# Minibinder design against a bacterial KaiB domain

The surface that the binder covered on this bacterial KaiB domain-containing protein consisted of a largely hydrophobic loop and strand, bordered by helices and charged side chains. All structures and binding outcomes here were computed predictions, not measurements.

Target: MTGYSFRLFVAGESERSSAAEANLRALAGSRLSGGYELEVVDVVARPGLAEELRVLATPTVVRLLPLPQVRVIGDLSDPLRAAFALGLPDEPQEVREKKEEADGDRHHKEAHGD

Starting binder, 75 residues: MNKKLIKKLFKKFKKLMEKQPKGLLPNIPEEIYEAHEELHKEVKKKTGEPFFFEGPEEGETVGEVLDKEKKIILR

Backbone model:
């Protein structure tokens, strides 16, 4: 099944790491009704995997699929910014709690570097 | 180990990271990735541990976090 696949890089058992995992699961769960794959990787235990994906910080989420790959540093505590950065679709149901219309959310697509 | 090299690499990495906006960082310039890779390699040689930057808490700057990390690594 082709869909969304993520790898979350953390350093041990920190509050930021737990928050990042919870935030990512909530974000992807509410927006990806077809499901997704998530692997959590401890960079202390498996630094080679982090190095291969050029992770420089924790927490970092790497979207492996769909291509192109996207790397986002942060704990994803701002769900609208996180969804935009990770290229996630809008929530399938209307926003039950109307998120404050952030003055900054109209830019769905930035010009990419290059 | 080569403390002078590690100090130089920290300085370079710190300066580049301080230019980045706070919070979520979805677009990191290539030269920052390269600077981190060099620093990570040398820190790993000295300590046996990988170096991955943990982002600042509320009220901290990137520079403050990196200065603390450098002191720990080079003590």
């Amino acid at each position: 099944m082709t869909g969304y696949s993520f790898r979350l890089f953390v350093a041990g058992e920190s509050e930021r790491s737990s928050a990042a995992e919870a935030n990512l699961r909530a974000l992807a769960g509410s927006r990806l009704s077809g499901g997704y794959e998530l692997e959590v990787v401890d960079v202390v235990a498996r630094p080679g995997l982090a190095e291969e994906l050029r992770v420089l910080a924790t927490p970092t989420v790497v979207r492996l699929l769909p291509l192109p790959q996207v790397r986002v540093i942060g704990d994803l505590s701002d769900p609208l910014r996180a969804a935009f950065a990770l290229g996630l679709p809008d929530e399938p149901q209307e926003v039950r709690e109307k998120k404050e219309e952030a003055d900054g959310d109209r830019h769905h697509k930035e010009a990419h570097g290059d | 180990m080569n403390k002078k090299l590690i100090k130089k690499l920290f300085k370079k990495f710190k300066k580049l990271m301080e230019k980045q906006p706070k919070g979520l960082l979805p677009n990191i310039p290539e030269e920052i990735y390269e600077a981190h890779e060099e620093l990570h390699k040398e820190v790993k040689k000295k300590t046996g541990e990988p170096f991955f930057f943990e982002g600042p808490e509320e009220g901290e700057t990137v520079g403050e976090v990196l200065d603390k990390e450098k002191k720990i690594i080079l003590r």

One binder loop lay along target I73, another followed target L56 to T58, and the second helix formed salt bridges with target E51 and R54. Each mutant was compared with the template, the best design up to that point.

## Mutant 1

L25->Y left the predicted likelihood of binding about the same. Like leucine, this loop tyrosine packed against target I73 and formed a backbone hydrogen bond with it, so the ring seemed to add little.

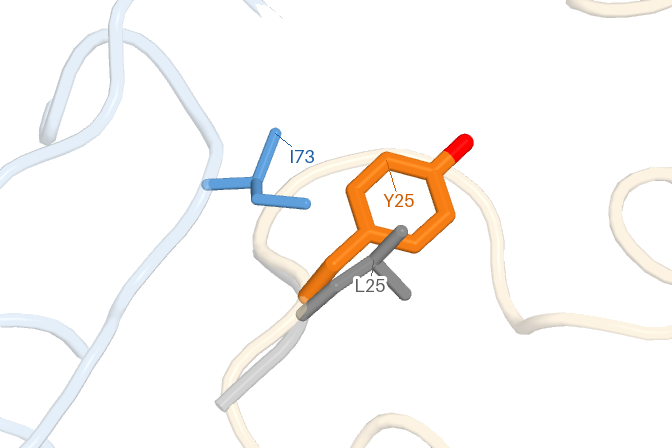
L25->Y beside target I73, with the old side chain gray, the new one orange and target residues blue. Each close-up shows one of several predicted models, with close polar atoms joined by dashes; the discussion ignores those that don't recur across predictions.

## Mutant 2

L25->M/Y33->R/F52->Y/E57->P was less likely to bind, by the model. M25 lost the backbone bond to target I73, Y52 lost target P47, and P57 lost target R16. In the second helix, R33 bonded to the backbone of target R54 but gave up target L56 and brought positive charge near target R71. Any of these could have contributed.

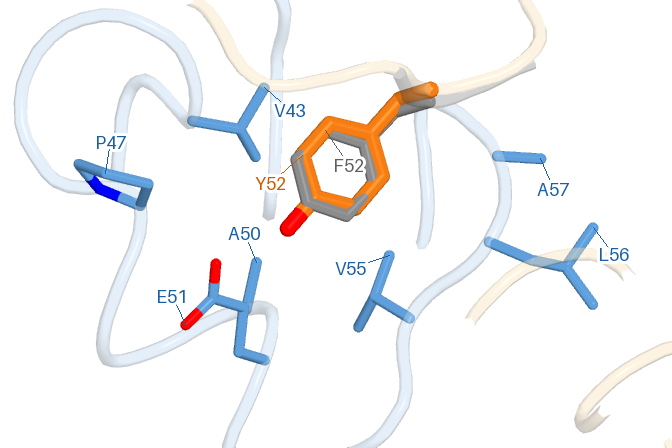
F52->Y with target V43, P47, A50, V55 and L56.

## Mutant 3

G55->L made binding more likely in the model and became the template. Glycine had offered only a backbone bond to target T58. Leucine kept it and packed against target R16, A57 and I73, probably covering nonpolar surface that glycine left open. Binder E54 also gained a hydrogen bond to target S14.

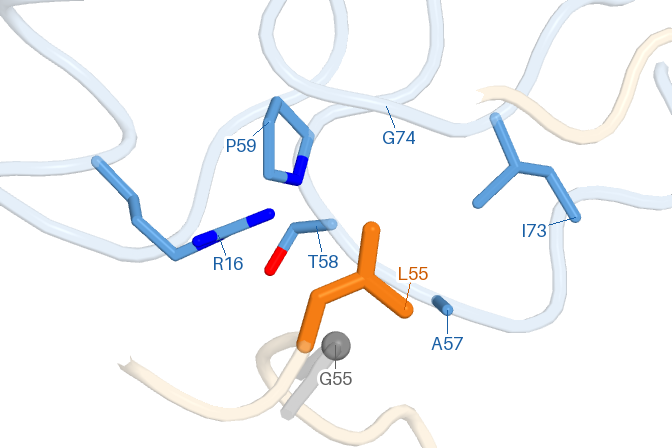
G55->L with target R16, A57, T58 and I73.

## Mutant 4

With K22->L/L24->F/E30->M/F53->R, predicted binding became far less likely. The model could not place this binder reliably, so its contacts were unknown. In the template, L24 had rested on target V72, L76 and R81, E30 had paired with target R54, and F53 had lain against target L56 and A57. Disturbing all three sites may have been too much.

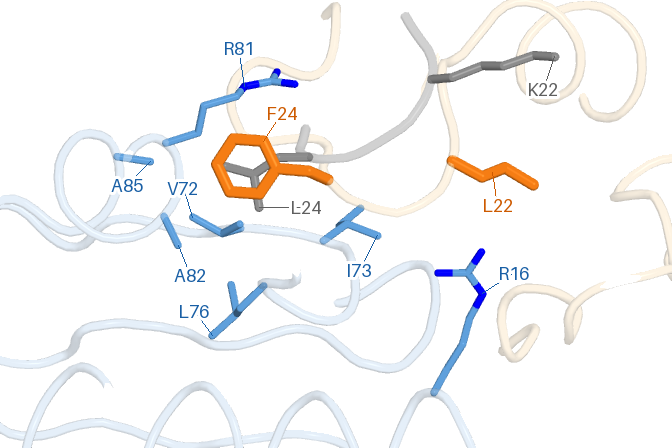
L24->F and K22->L with target V72, L76 and R81.

## Mutant 5

I32->S made no appreciable difference to modelled binding. Both residues only grazed target L56 from the second helix, suggesting that the interface depended little on this side chain.

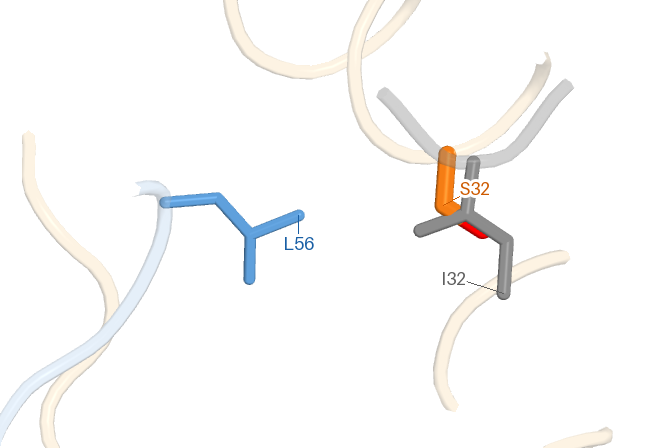
I32->S near target L56.

## Mutant 6

H36->Y lowered the predicted chance of binding. Tyrosine still met target L56, but binder F52 lost target V55 and binder F53 lost its packing on L56, while binder L55 gained target G74. The larger ring on the helix may have crowded the neighboring loop.

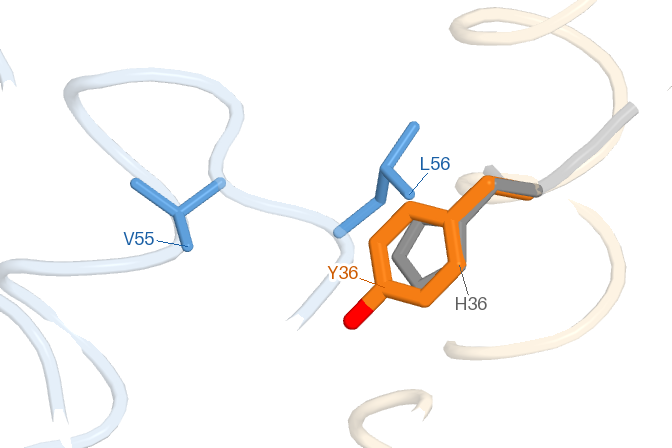
H36->Y with target V55 and L56.

## Mutant 7

K22->S/F52->I was about as likely to bind as the template, by the model. Neither residue at loop position 22 held a contact. I52 kept target V43 and L56, lost P47, A50 and V55, and gained A57, so this hydrophobic patch apparently did not require a ring.

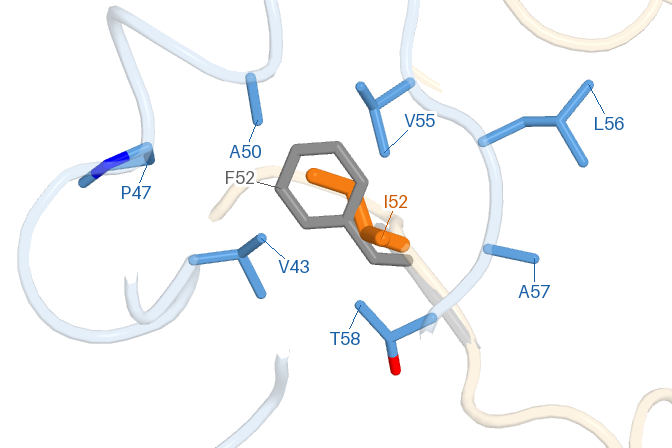
F52->I with target V43, P47, A50, V55, L56 and A57.

## Mutant 8

The model rated E37->P/F52->Y far less likely to bind, and found no dependable arrangement for the complex. Proline removed the acid that had paired with target R54 and may have distorted the second helix, though its effect could not be separated from the tyrosine's.

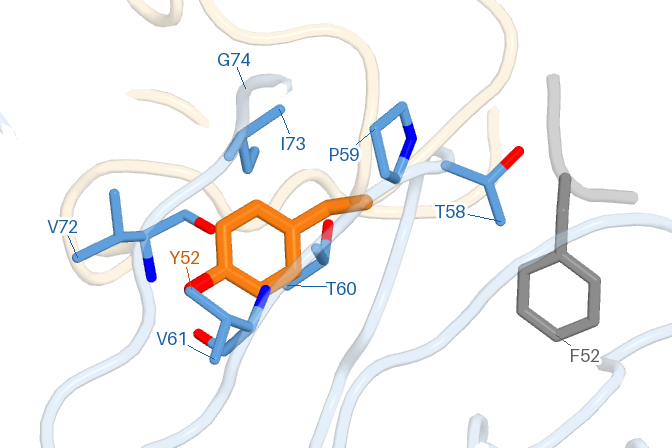
F52->Y, with the mutant overlaid on the template's pose, and target T58, P59, V72 and I73.

## Mutant 9

After E34->Y, the computed likelihood of binding was essentially unchanged. This helix position only skirted target R54, and the ring came no more into contact than glutamate had.

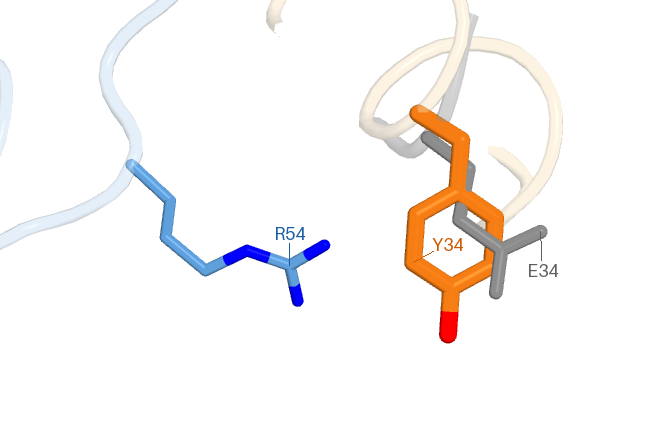
E34->Y near target R54.

## Mutant 10

For E34->S, the model gave much the same prospect of binding as for the template. Serine also stayed at the fringe of target R54, suggesting that neither size nor charge mattered much here.

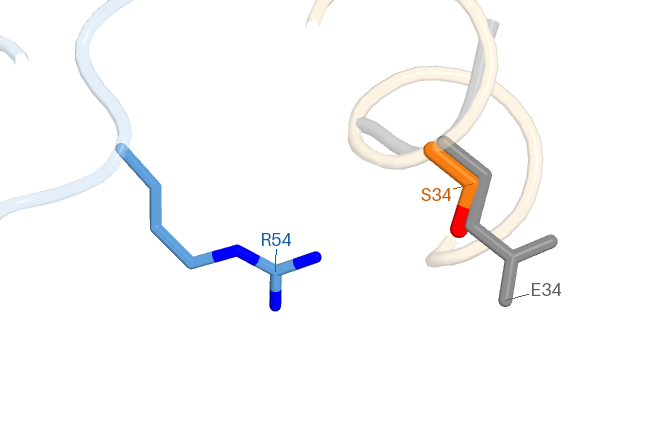
E34->S near target R54.

## Mutant 11

E30->L/Y33->Q/F52->Y/F53->Y was predicted to be less likely to bind. L30 gave up the salt bridge to target R54, Q33 and Y53 no longer packed on target L56, and Y52 again lost target P47. Every mutant with Y52 had fallen behind, but always with other substitutions. Since I52 had lost P47 harmlessly, that contact alone was an unlikely explanation.

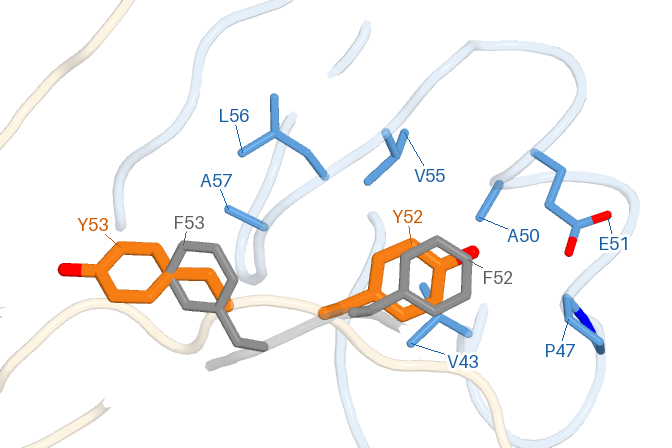
F52->Y and F53->Y with target P47, V55, L56 and A57.

## Mutant 12

N27->D/Y33->I raised the modelled likelihood of binding, and both substitutions entered the template. Loop position 27 made no lasting contact either way. I33 kept target R54 but released L56 and R71, while binder F13 reached target L56 and binder L55 reached target P59. The smaller side chain may have let the binder settle differently, but neither substitution was tested alone.

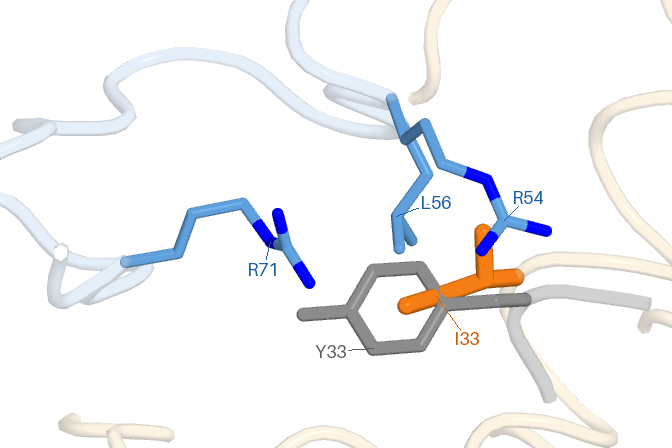
Y33->I with target R54, L56 and R71.

## Mutant 13

Binding was less likely for L25->K/L55->M, by the model. K25 lost both its packing and its backbone bond at target I73, plausibly because a charged residue suited that nonpolar spot poorly. M55 kept target T58, P59 and I73 but lost R16 and G74, and binder P56 lost its bond to target R16.

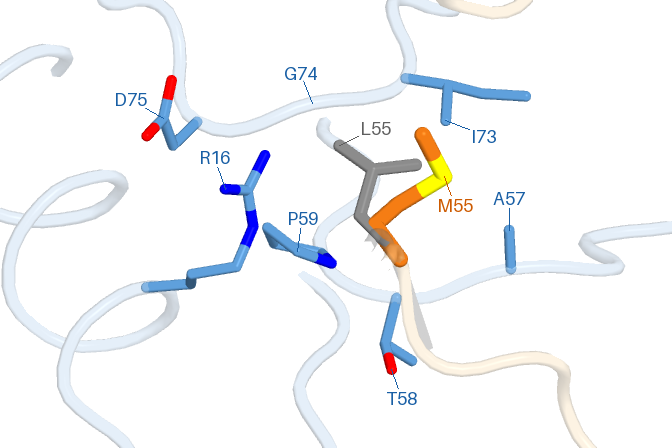
L55->M with target R16, T58, P59, I73 and G74.

## Mutant 14

P50->G/F53->N/L55->M/E58->L sharply reduced the predicted chance of binding. G50 lost target P47, and M55 exchanged target R16, P59 and G74 for A57. N53 kept its backbone bonds and its contact with target A57, while position 58 lost only a marginal approach to target R16. Less nonpolar bulk and a more flexible loop may have been responsible.

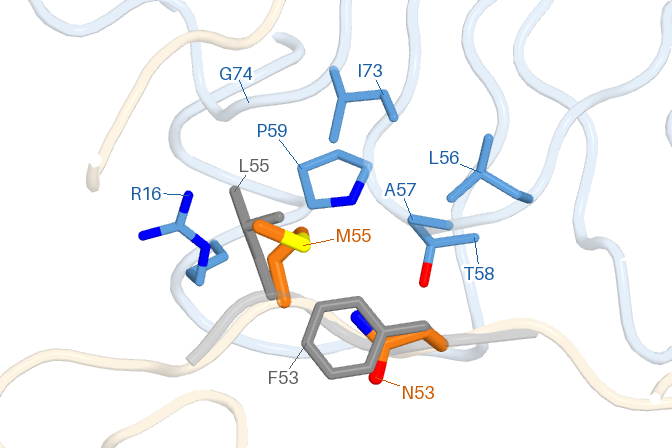
L55->M and F53->N with target R16, L56, A57, T58 and I73.

## Mutant 15

L55->D/P56->Y was far less likely to bind, according to the model. D55 formed hydrogen bonds with target S14 and T58 but lost all the leucine's packing. Y56 took over target I73 and G74, and binder E58 came near the like charge of target D75. The loop appeared to have shifted, and its new polar bonds did not compensate.

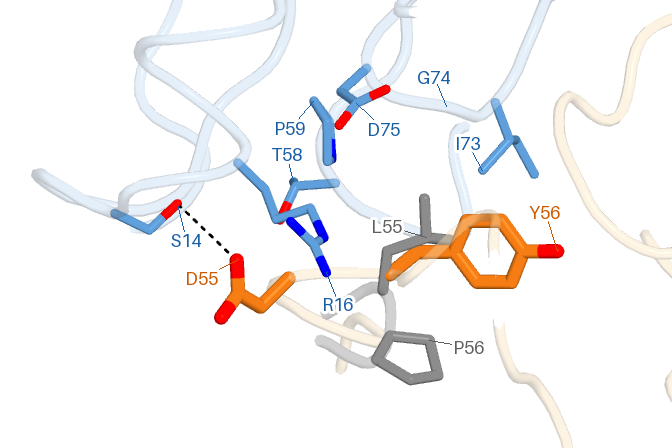
L55->D and P56->Y with target S14, T58, I73, G74 and D75.

## Mutant 16

The model put P26->N/I33->Y/H36->F/D67->E below the template in likelihood of binding. N26 added target V72, Y33 regained target L56 and R71, F36 stayed on target L56, and position 67 remained out of contact. However, binder F13 and M17 lost target L56, and binder L25 lost its packing on target I73. The two rings may have displaced the first helix.

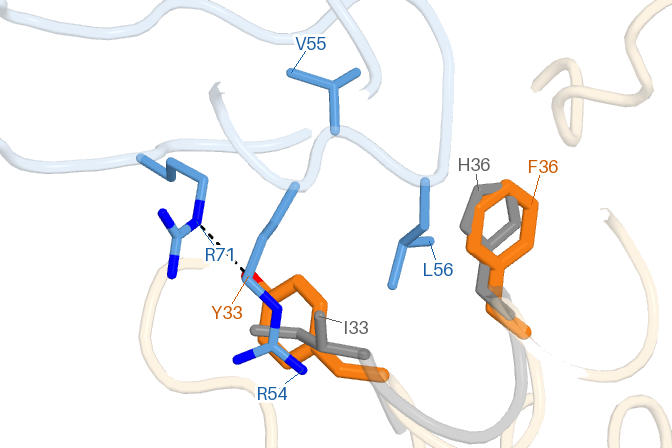
I33->Y and H36->F with target R54, L56 and R71.

## Mutant 17

P26->V/D27->N/H40->S/K68->R was more likely to bind, by the model, and replaced the template. V26 packed on target V72 instead of A85, the restored N27 brushed target R71, and binder L24 gained target G74. S40 gave up the histidine's contacts with target E51, and R68 made none. With a backbone bond from binder F53 to target L56 also lost, the contacts did not clearly explain the gain.

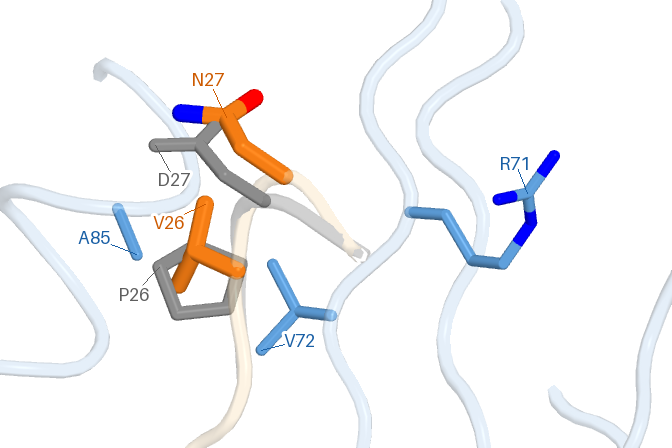
P26->V and D27->N with target R71, V72 and A85.

## The final design

Mutant 17 was the best design overall, with a confidently modelled interface and a far higher predicted likelihood of binding than the start. It carried P26->V/Y33->I/H40->S/G55->L/K68->R.

Final binder: MNKKLIKKLFKKFKKLMEKQPKGLLVNIPEEIIEAHEELSKEVKKKTGEPFFFELPEEGETVGEVLDREKKIILR

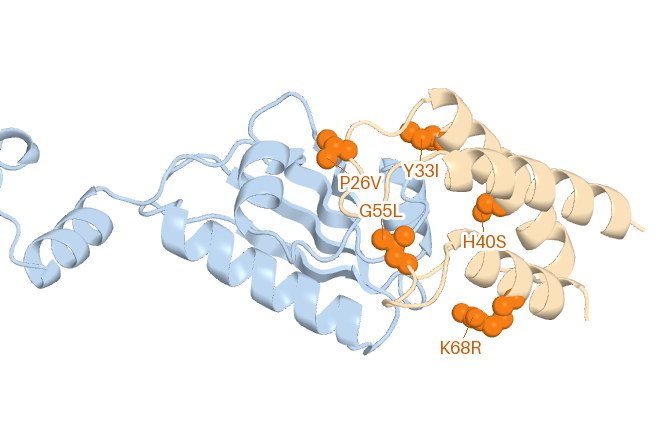
The final complex, with the target pale blue, the binder pale orange and side chains differing from the start as orange spheres.

## What the target wanted

The predictions favored two binder loops held by backbone hydrogen bonds and nonpolar packing. Leucine at binder position 55, against target A57 and I73, had the clearest support, being the only gain from a single substitution. Binder F52 covered the patch around target V43 and L56, where isoleucine was tolerated, and F53 bonded to the backbone of target T58. In the other loop, L24 and V26 covered target V72, while position 25 kept its backbone bond to target I73 as leucine or tyrosine.

On the second helix, the best design retained E30 and E37 against target R54 and K44 against target E51, with isoleucine at 33 and histidine at 36. Positions 32 and 34 tolerated change.

The predictions disfavored tyrosine at binder position 36. On weaker evidence, from combined substitutions, they also argued against methionine or charge at 25 and 55, tyrosine at 52, arginine or asparagine at 53, and removal of the acids paired with target R54.